User: What is the target, and where does the binder sit on it?

Model: The target is a regulatory B subunit of protein phosphatase 2A from Trichophyton, possibly just one domain of it. The site combines a largely hydrophobic helical surface with neighbouring loops. All structures and binding changes here are computational predictions, not experimental observations.

User: The target sequence is: MHKVKSLSMYHPQLAYCIVQFLEKDAALTEEVVLGLLRYWPKVNSTKEVMYLNEVEDIFEVMEPAEFVKVQEPLFHQLAKSVASPHFQVAERALYFWNNEYFCNLVGDNVEVILPIMFAPLYENSQGHWNRYVGCDTILI

The starting binder, a nanobody, is: EVQLVESGGGLVQAGGSLRLFCAASGFTISNATMAWLRQAPGKRREWVALITSKGYISYADSVKDRFTISRDNAKNTVSLQMNSLKPEDTAIYFCARILSIRRFLWGQGTQVTVSS

This is the structural model for those sequences.
């Protein structure tokens, strides 16, 4: 199946299979994540939310060693999504901070991730304090 | 008592340079994420630059390539070198320790005024 077609036509079963595959073979994590980033939707906010859903599902099964390999490009994209003018995209990206395993991975790598994420997270905290409740473990 | 005291603010012509200093007491900056923020009249406080305990640095787009954050662990100070200053850089500049995305320890601020 053509990569662009499958991502254009997001299929929950395909997304589920990818996660199951990564659980069995963590070494493929980098290739899968970089593939998602290469074909990340630039204008379609509905597809971007679906990509964010898939990324969270991948985080749930991601080995810490694989996280380290992909954290920079992945969080650069997540920063763009948090800064998105589309409310649904920004909100979905902010919801990652309600995920305990995600927060633990970020906390273990805060020195790399904070410089990438601070600007959009700070700007969002200034505008709508009640909309973002996430964990404060991102900083020590 | 934990304190941050900014200095080095003043009046400068557009295109000029200024260096701000932030003296920290009551904690060791080498173990902290330190930042500069600024607030122009009638605007919200905006982030300018940060430096992590391990030396990772990030800048706001509006100041990238013109401002340089650094620290001197021996003096327990953080500095902000500001070059090619513009009137829109006019603001009160605050040194801060970032404790979390929502929790900051602030200094009193130092005024920087850039005249055209």
């Amino acid at each position: 199946m053509h990569k662009v077609k499958s991502l254009s036509m997001y299929h929950p079963q395909l997304a589920y299979c990818i996660v199951q595959f990564l659980e069995k073979d963590a070494a493929l994590t980098e290739e899968v994540v970089l593939g998602l980033l290469r074909y990340w939707p630039k204008v379609n906010s509905t597809k971007e939310v679906m990509y964010l859903n898939e990324v969270e599902d991948i985080f749930e099964v991601m080995e810490p060693a694989e996280f380290v390999k992909v954290q920079e490009p992945l969080f650069h994209q997540l920063a763009k999504s948090v800064a998105s003018p589309h409310f649904q995209v920004a909100e979905r990206a902010l919801y990652f901070w309600n995920n305990e395993y995600f927060c633990n991975l970020v906390g273990d790598n805060v020195e790399v991730i904070l410089p990438i994420m601070f600007a959009p997270l700070y700007e969002n905290s200034q505008g709508h304090w009640n909309r973002y409740v996430g964990c404060d473990t991102i900083l020590i | 008592e934990v304190q941050l005291v900014e200095s080095g603010g003043g009046l400068v012509q557009a295109g000029g340079s200024l260096r701000l200093f932030c003296a920290a007491s009551g904690f060791t900056i080498s173990n902290a994420t330190m930042a500069w923020l600024r607030q122009a009249p009638g605007k919200r406080r905006e982030w300018v630059a940060l430096i992590t305990s391990k030396g990772y640095i990030s800048y706001a787009d509006s100041v990238k390539d013109r401002f340089t954050i650094s620290r001197d662990n021996a003096k327990n100070t953080v500095s902000l070198q500001m070059n090619s200053l513009k009137p829109e850089d006019t603001a009160i500049y605050f040194c801060a320790r970032i404790l979390s995305i929502r929790r900051f320890l602030w200094g009193q601020g130092t005024q920087v005024t850039v005249s055209s």

How do they meet?

Model: Numbering runs sequentially along each chain, not by an antibody scheme. The binder's W47, L50, I98, I101 and F104 surround target F118, while its L37 and F104 rest against target Y122. CDR2 lies along target E111 and P115, and CDR3 reaches the target's loops. This design is our initial reference, the best so far, on which mutants are built.

User: What happens with the binder swaps L99N and F104P?

Model: They are predicted to weaken binding greatly, so the reference stays. In CDR3, F104 lies against target F118 and Y122, while L99 only grazes target L139 and I140. The mutant cannot be placed reliably. Proline may cost aromatic packing and distort the backbone, but its effect is not separated from that of L99N.

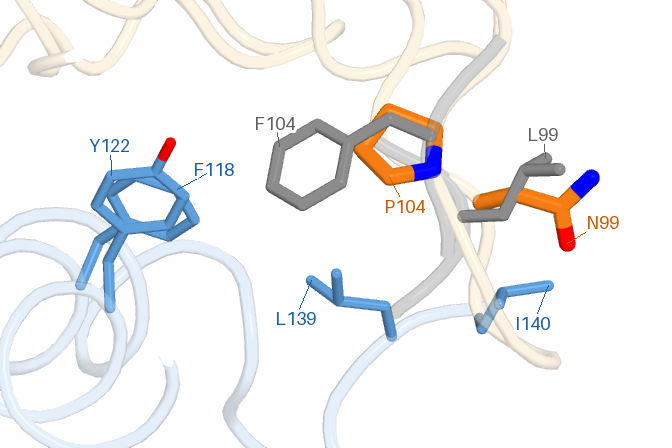
F104P and L99N are overlaid on the reference pose near target F118, Y122, L139 and I140, with old side chains gray, new ones orange and target residues blue. Each close-up shows one of several predicted models, with close polar atoms joined by dashes; a bond that most other predictions lack is treated as absent in the text.

User: What about T52H with L99F?

Model: This mutant is expected to be a stronger binder and becomes the reference. In CDR2, T52 hydrogen-bonds to target E111 and touches P115. In a shifted pose, H52 instead meets target V110, L114, L139 and I140 and hydrogen-bonds to the I138 backbone, while binder S53 loses its bond to target E111. F99 remains peripheral. The larger histidine may bridge helix and loop, though either swap could contribute.

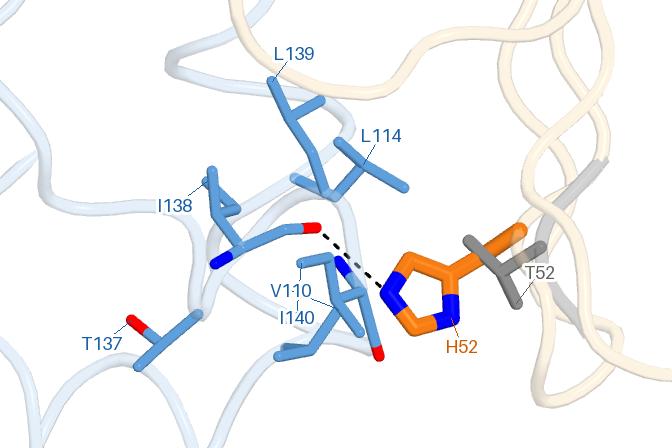
T52H is shown near target V110, L114 and I138 to I140, with the old binder overlaid on the new pose.

User: How do Y56N and R102P fare?

Model: The pair is predicted to weaken binding and is dropped. Binder Y56 lies on target V110 and E111, whereas N56 keeps only E111, adding a hydrogen bond. In CDR3, position 102 leaves target N130 for W97, W129 and I138, with a backbone bond to the last. The binder adopts a different pose, so neither local change clearly explains the result.

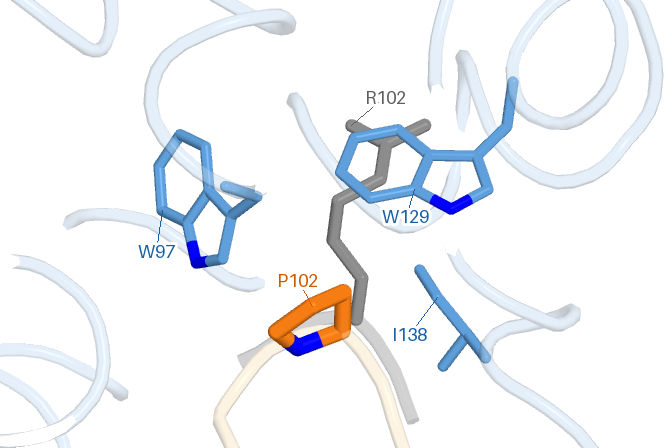
R102P is shown near target W97, W129 and I138, with the old binder overlaid on the new pose.

User: And Y56F with S58I?

Model: These swaps are predicted to strengthen binding greatly, and both join the reference. F56 keeps target V110 and E111 and adds L114 and P115. Where S58 meets only target P115, I58 also reaches L114. Shedding both hydroxyls plausibly suits this nonpolar stretch of helix, although the two CDR2 swaps share the credit.

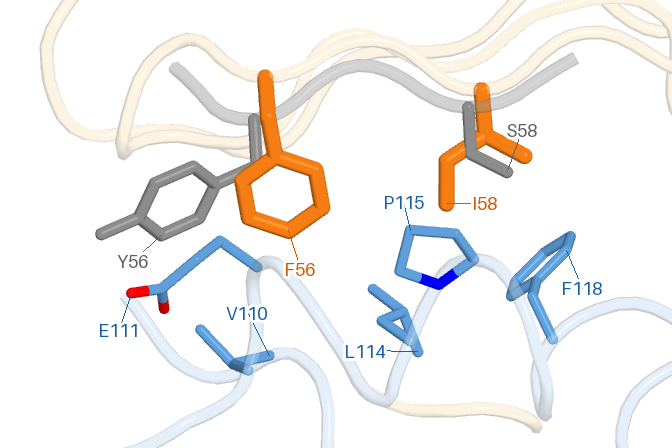
Y56F and S58I appear beside target V110, E111, L114, P115 and F118.

User: What do I58E and R102S do?

Model: The mutant is expected to be a much weaker binder and is set aside. E58 keeps target P115 but loses L114, and S102 trades target S125, N130 and Y132 for W129. Framework contacts with target F118 and Y122 also go, though binder R44 gains a salt bridge to target E123. A carboxylate may be costly on the hydrophobic patch.

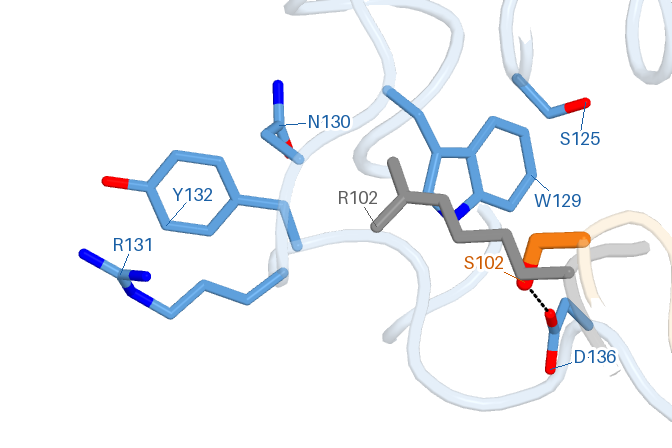
R102S appears among target S125, W129, N130 and Y132.

User: What if R102S comes with F99L?

Model: Predicted binding is about the same, and the reference stands. S102 again moves to target W129, while L99, like F99, only brushes the target's loop. The arginine therefore seems dispensable, which points to I58E as the likelier problem in the previous mutant.

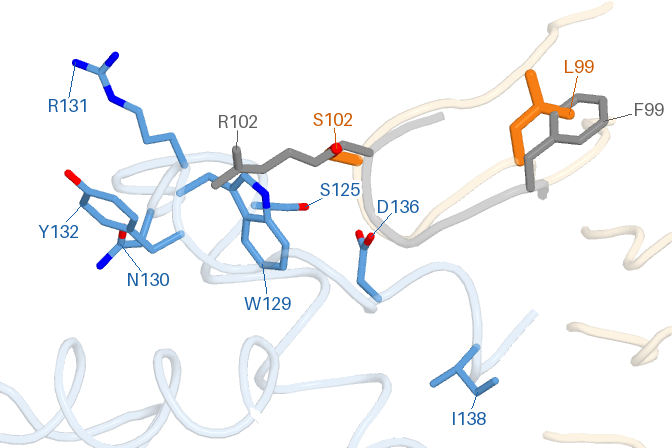
R102S and F99L are drawn with target S125, W129, N130, Y132, D136 and I138.

User: How about L50K and S100R?

Model: They are predicted to weaken binding sharply, and neither is kept. Binder L50 sits against target F118, while S100 skims target D136 and I138. No dependable pose emerges for the mutant. Burying a charged lysine beside a phenylalanine is a plausible penalty, but the bulky arginine could also interfere.

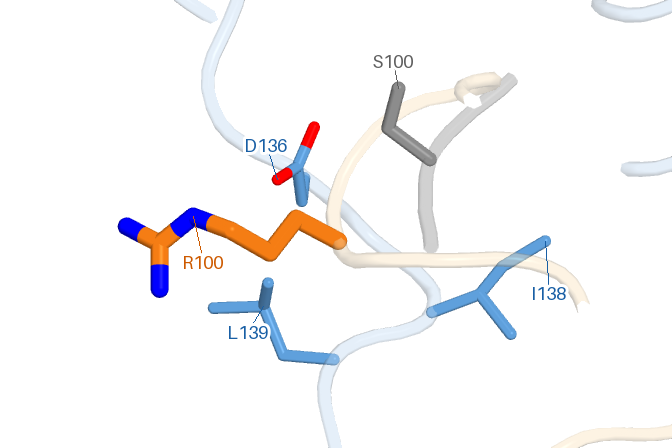
S100R is overlaid on the reference pose near target D136, I138 and L139.

User: And L50S with I98L?

Model: This is expected to be a far weaker binder, so the reference holds. S50 loses target F118 and finds no stable partner, whereas L98 in CDR3 keeps F118 and adds target I140. Binder W47 also loses target A119 and Y122. Serine may leave a gap in the hydrophobic core, though the altered branching at 98 could matter too.

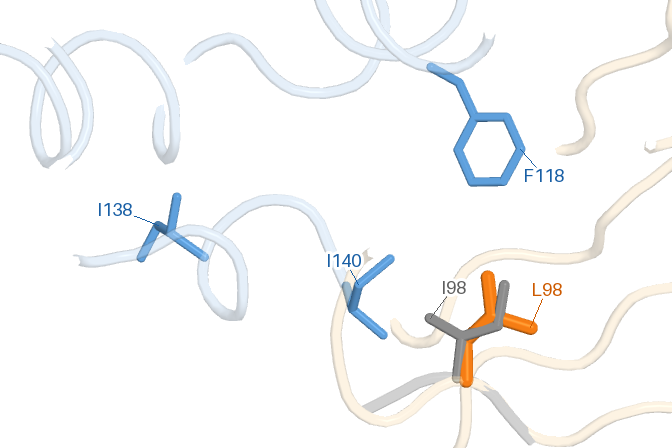
I98L is shown with target F118, I138 and I140.

User: What comes of T33N and F56M?

Model: Together they are predicted to weaken binding and are not carried forward. In CDR1, N33 exchanges packing against target I140 for a hydrogen bond to the L139 backbone. M56 retains target V110 and E111 but loses L114 and P115, suggesting that a flexible chain covers this helix less well than a flat ring.

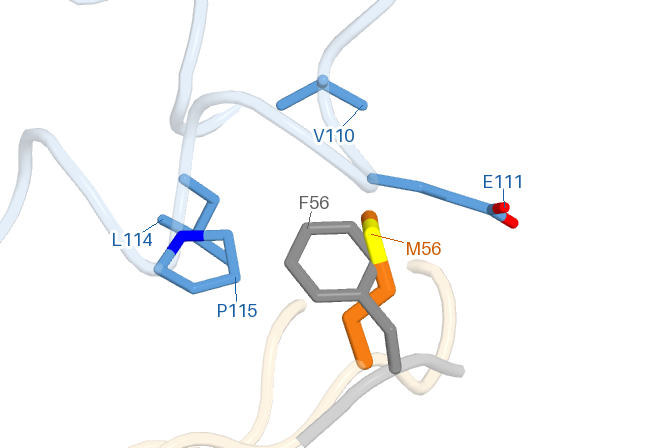
F56M appears beside target V110, E111, L114 and P115.

User: What about I58L with F99V?

Model: The mutant is expected to be a weaker binder, leaving the reference in place. L58 keeps target P115 but exchanges L114 for F118, and binder F56 loses target L114 and P115. V99 stays marginal. Despite new hydrogen bonds elsewhere, isoleucine's shape may support the neighbouring ring better, though F99V is not excluded as a cause.

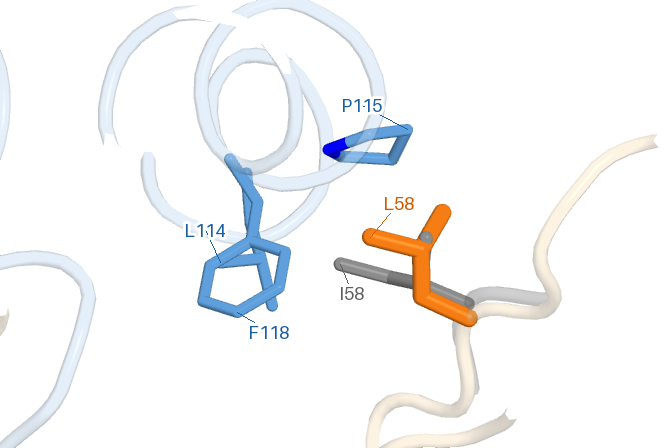
I58L is drawn with target L114, P115 and F118.

User: How do T33M and R102L compare?

Model: They are predicted to leave binding essentially unchanged and are not adopted. M33 moves from target I140 to L114. L102 keeps target S125 and replaces N130 and Y132 with C135 and D136. Both positions seem able to trade one set of contacts for another.

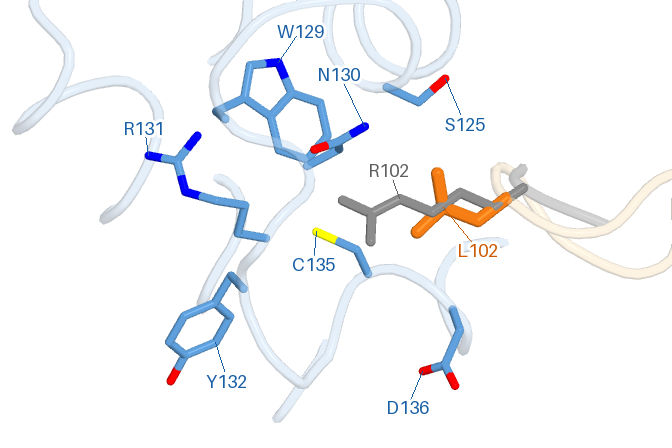
R102L appears among target S125, N130, Y132, C135 and D136.

User: And I58A with F99L?

Model: This pair is predicted to weaken binding, so it is dropped. A58 still touches target P115, but both it and binder F56 lose target L114. L99 makes little contact. Since F99L appears tolerated alongside R102S, alanine's short reach is the likelier cause.

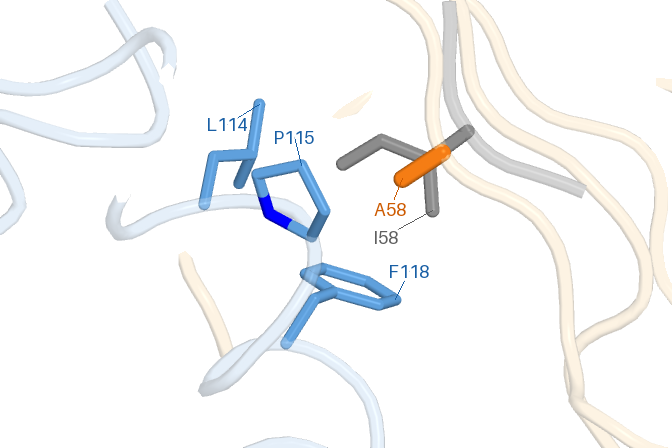
I58A is shown beside target L114, P115 and F118.

User: What happens with L50D and R102H?

Model: A much weaker binder is expected, and the reference stays. The swaps replace side chains that meet target F118 and target S125, N130 and Y132, respectively, but the new pose is too uncertain to read. An unfavorable charge beside F118 would fit the other results at binder position 50, without clearing R102H.

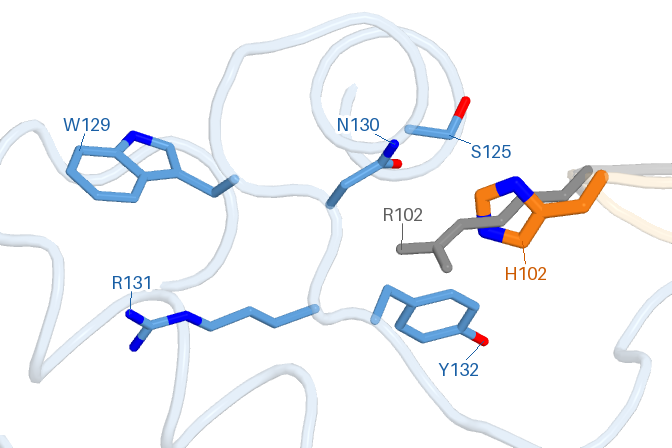
R102H is overlaid on the reference pose near target S125, W129, N130 and Y132.

User: How about L50M and I101F?

Model: The mutant is expected to bind about as well as the reference, which is retained. M50 keeps target F118 and adds L114. F101 keeps target F118, L121 and Y122, trades Y132 for V133 and L139, and bonds through its backbone to target S125. Staying hydrophobic seems to preserve the core, though the added contacts bring no predicted gain.

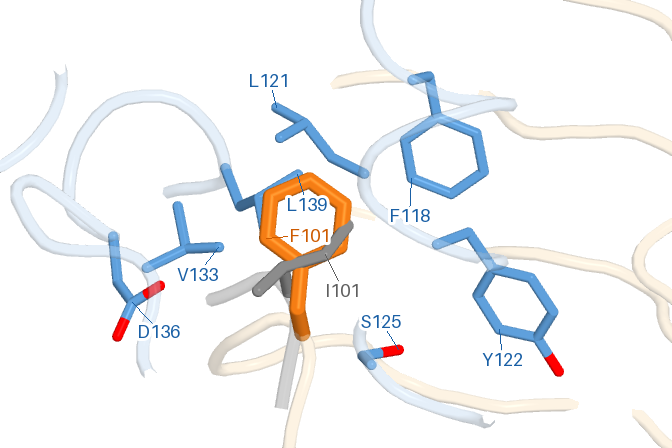
I101F is drawn with target F118, L121, Y122, S125, V133 and L139.

User: What do H52L and R102H do?

Model: They are predicted to weaken binding greatly and are not kept. In the current reference, H52 only skims target V110, L114 and L139, while L52 settles against V110 and L114. However, binder K54 and F56 lose target V110, and H102 keeps only target S125. Leucine may displace its neighbours, but R102H could equally be responsible.

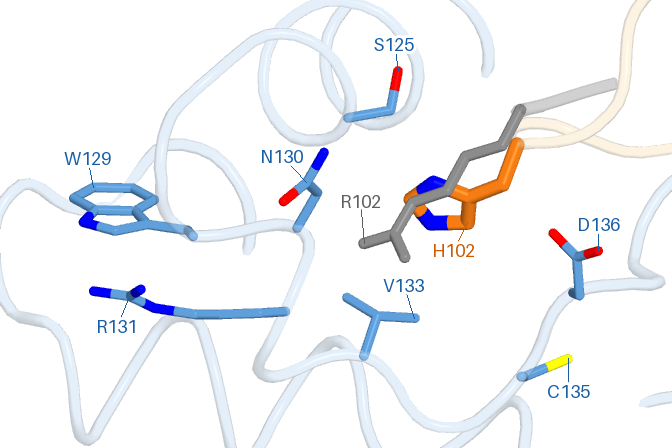
R102H appears among target S125, W129, N130 and D136.

User: Which design comes out best overall?

Model: The one carrying T52H, Y56F, S58I and L99F. It is expected to be a much stronger binder than the start, and its interface is modelled with confidence.

Its sequence is: EVQLVESGGGLVQAGGSLRLFCAASGFTISNATMAWLRQAPGKRREWVALIHSKGFIIYADSVKDRFTISRDNAKNTVSLQMNSLKPEDTAIYFCARIFSIRRFLWGQGTQVTVSS

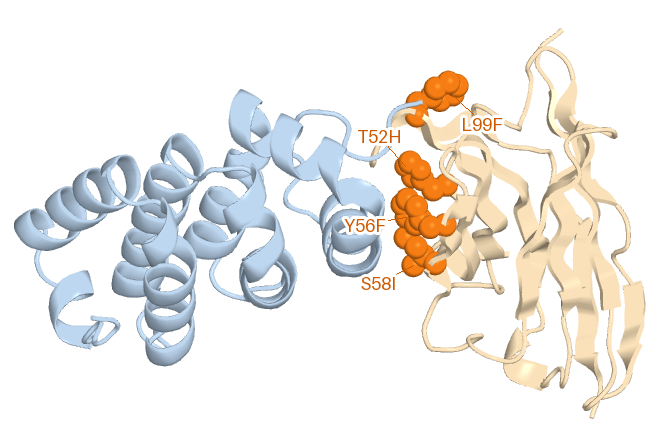
The whole complex shows the target in pale blue and the binder in pale orange, with the T52H, Y56F, S58I and L99F side chains as orange spheres.

User: What does this target want from a binder?

Model: The predictions favor hydrophobic cover over two adjoining patches, though paired swaps make individual preferences tentative. Target F118 and Y122 are enclosed by binder L37, W47, L50, I98, I101 and F104. Position 50 appears to need a sizeable nonpolar side chain such as leucine or methionine, while 101 accepts isoleucine or phenylalanine.

On target V110, L114 and P115, the favored arrangement is phenylalanine at binder position 56 beside isoleucine at 58, with histidine retained at 52. Binder position 99 hardly engages, and 102 seems to tolerate serine or leucine, although mutants with proline or histidine there fare worse.

The predictions argue against charge at 50 or 58, small side chains at either, and losing the rings at 56 or 104. Extra hydrogen bonds at the rim do not appear to make up for lost hydrophobic packing.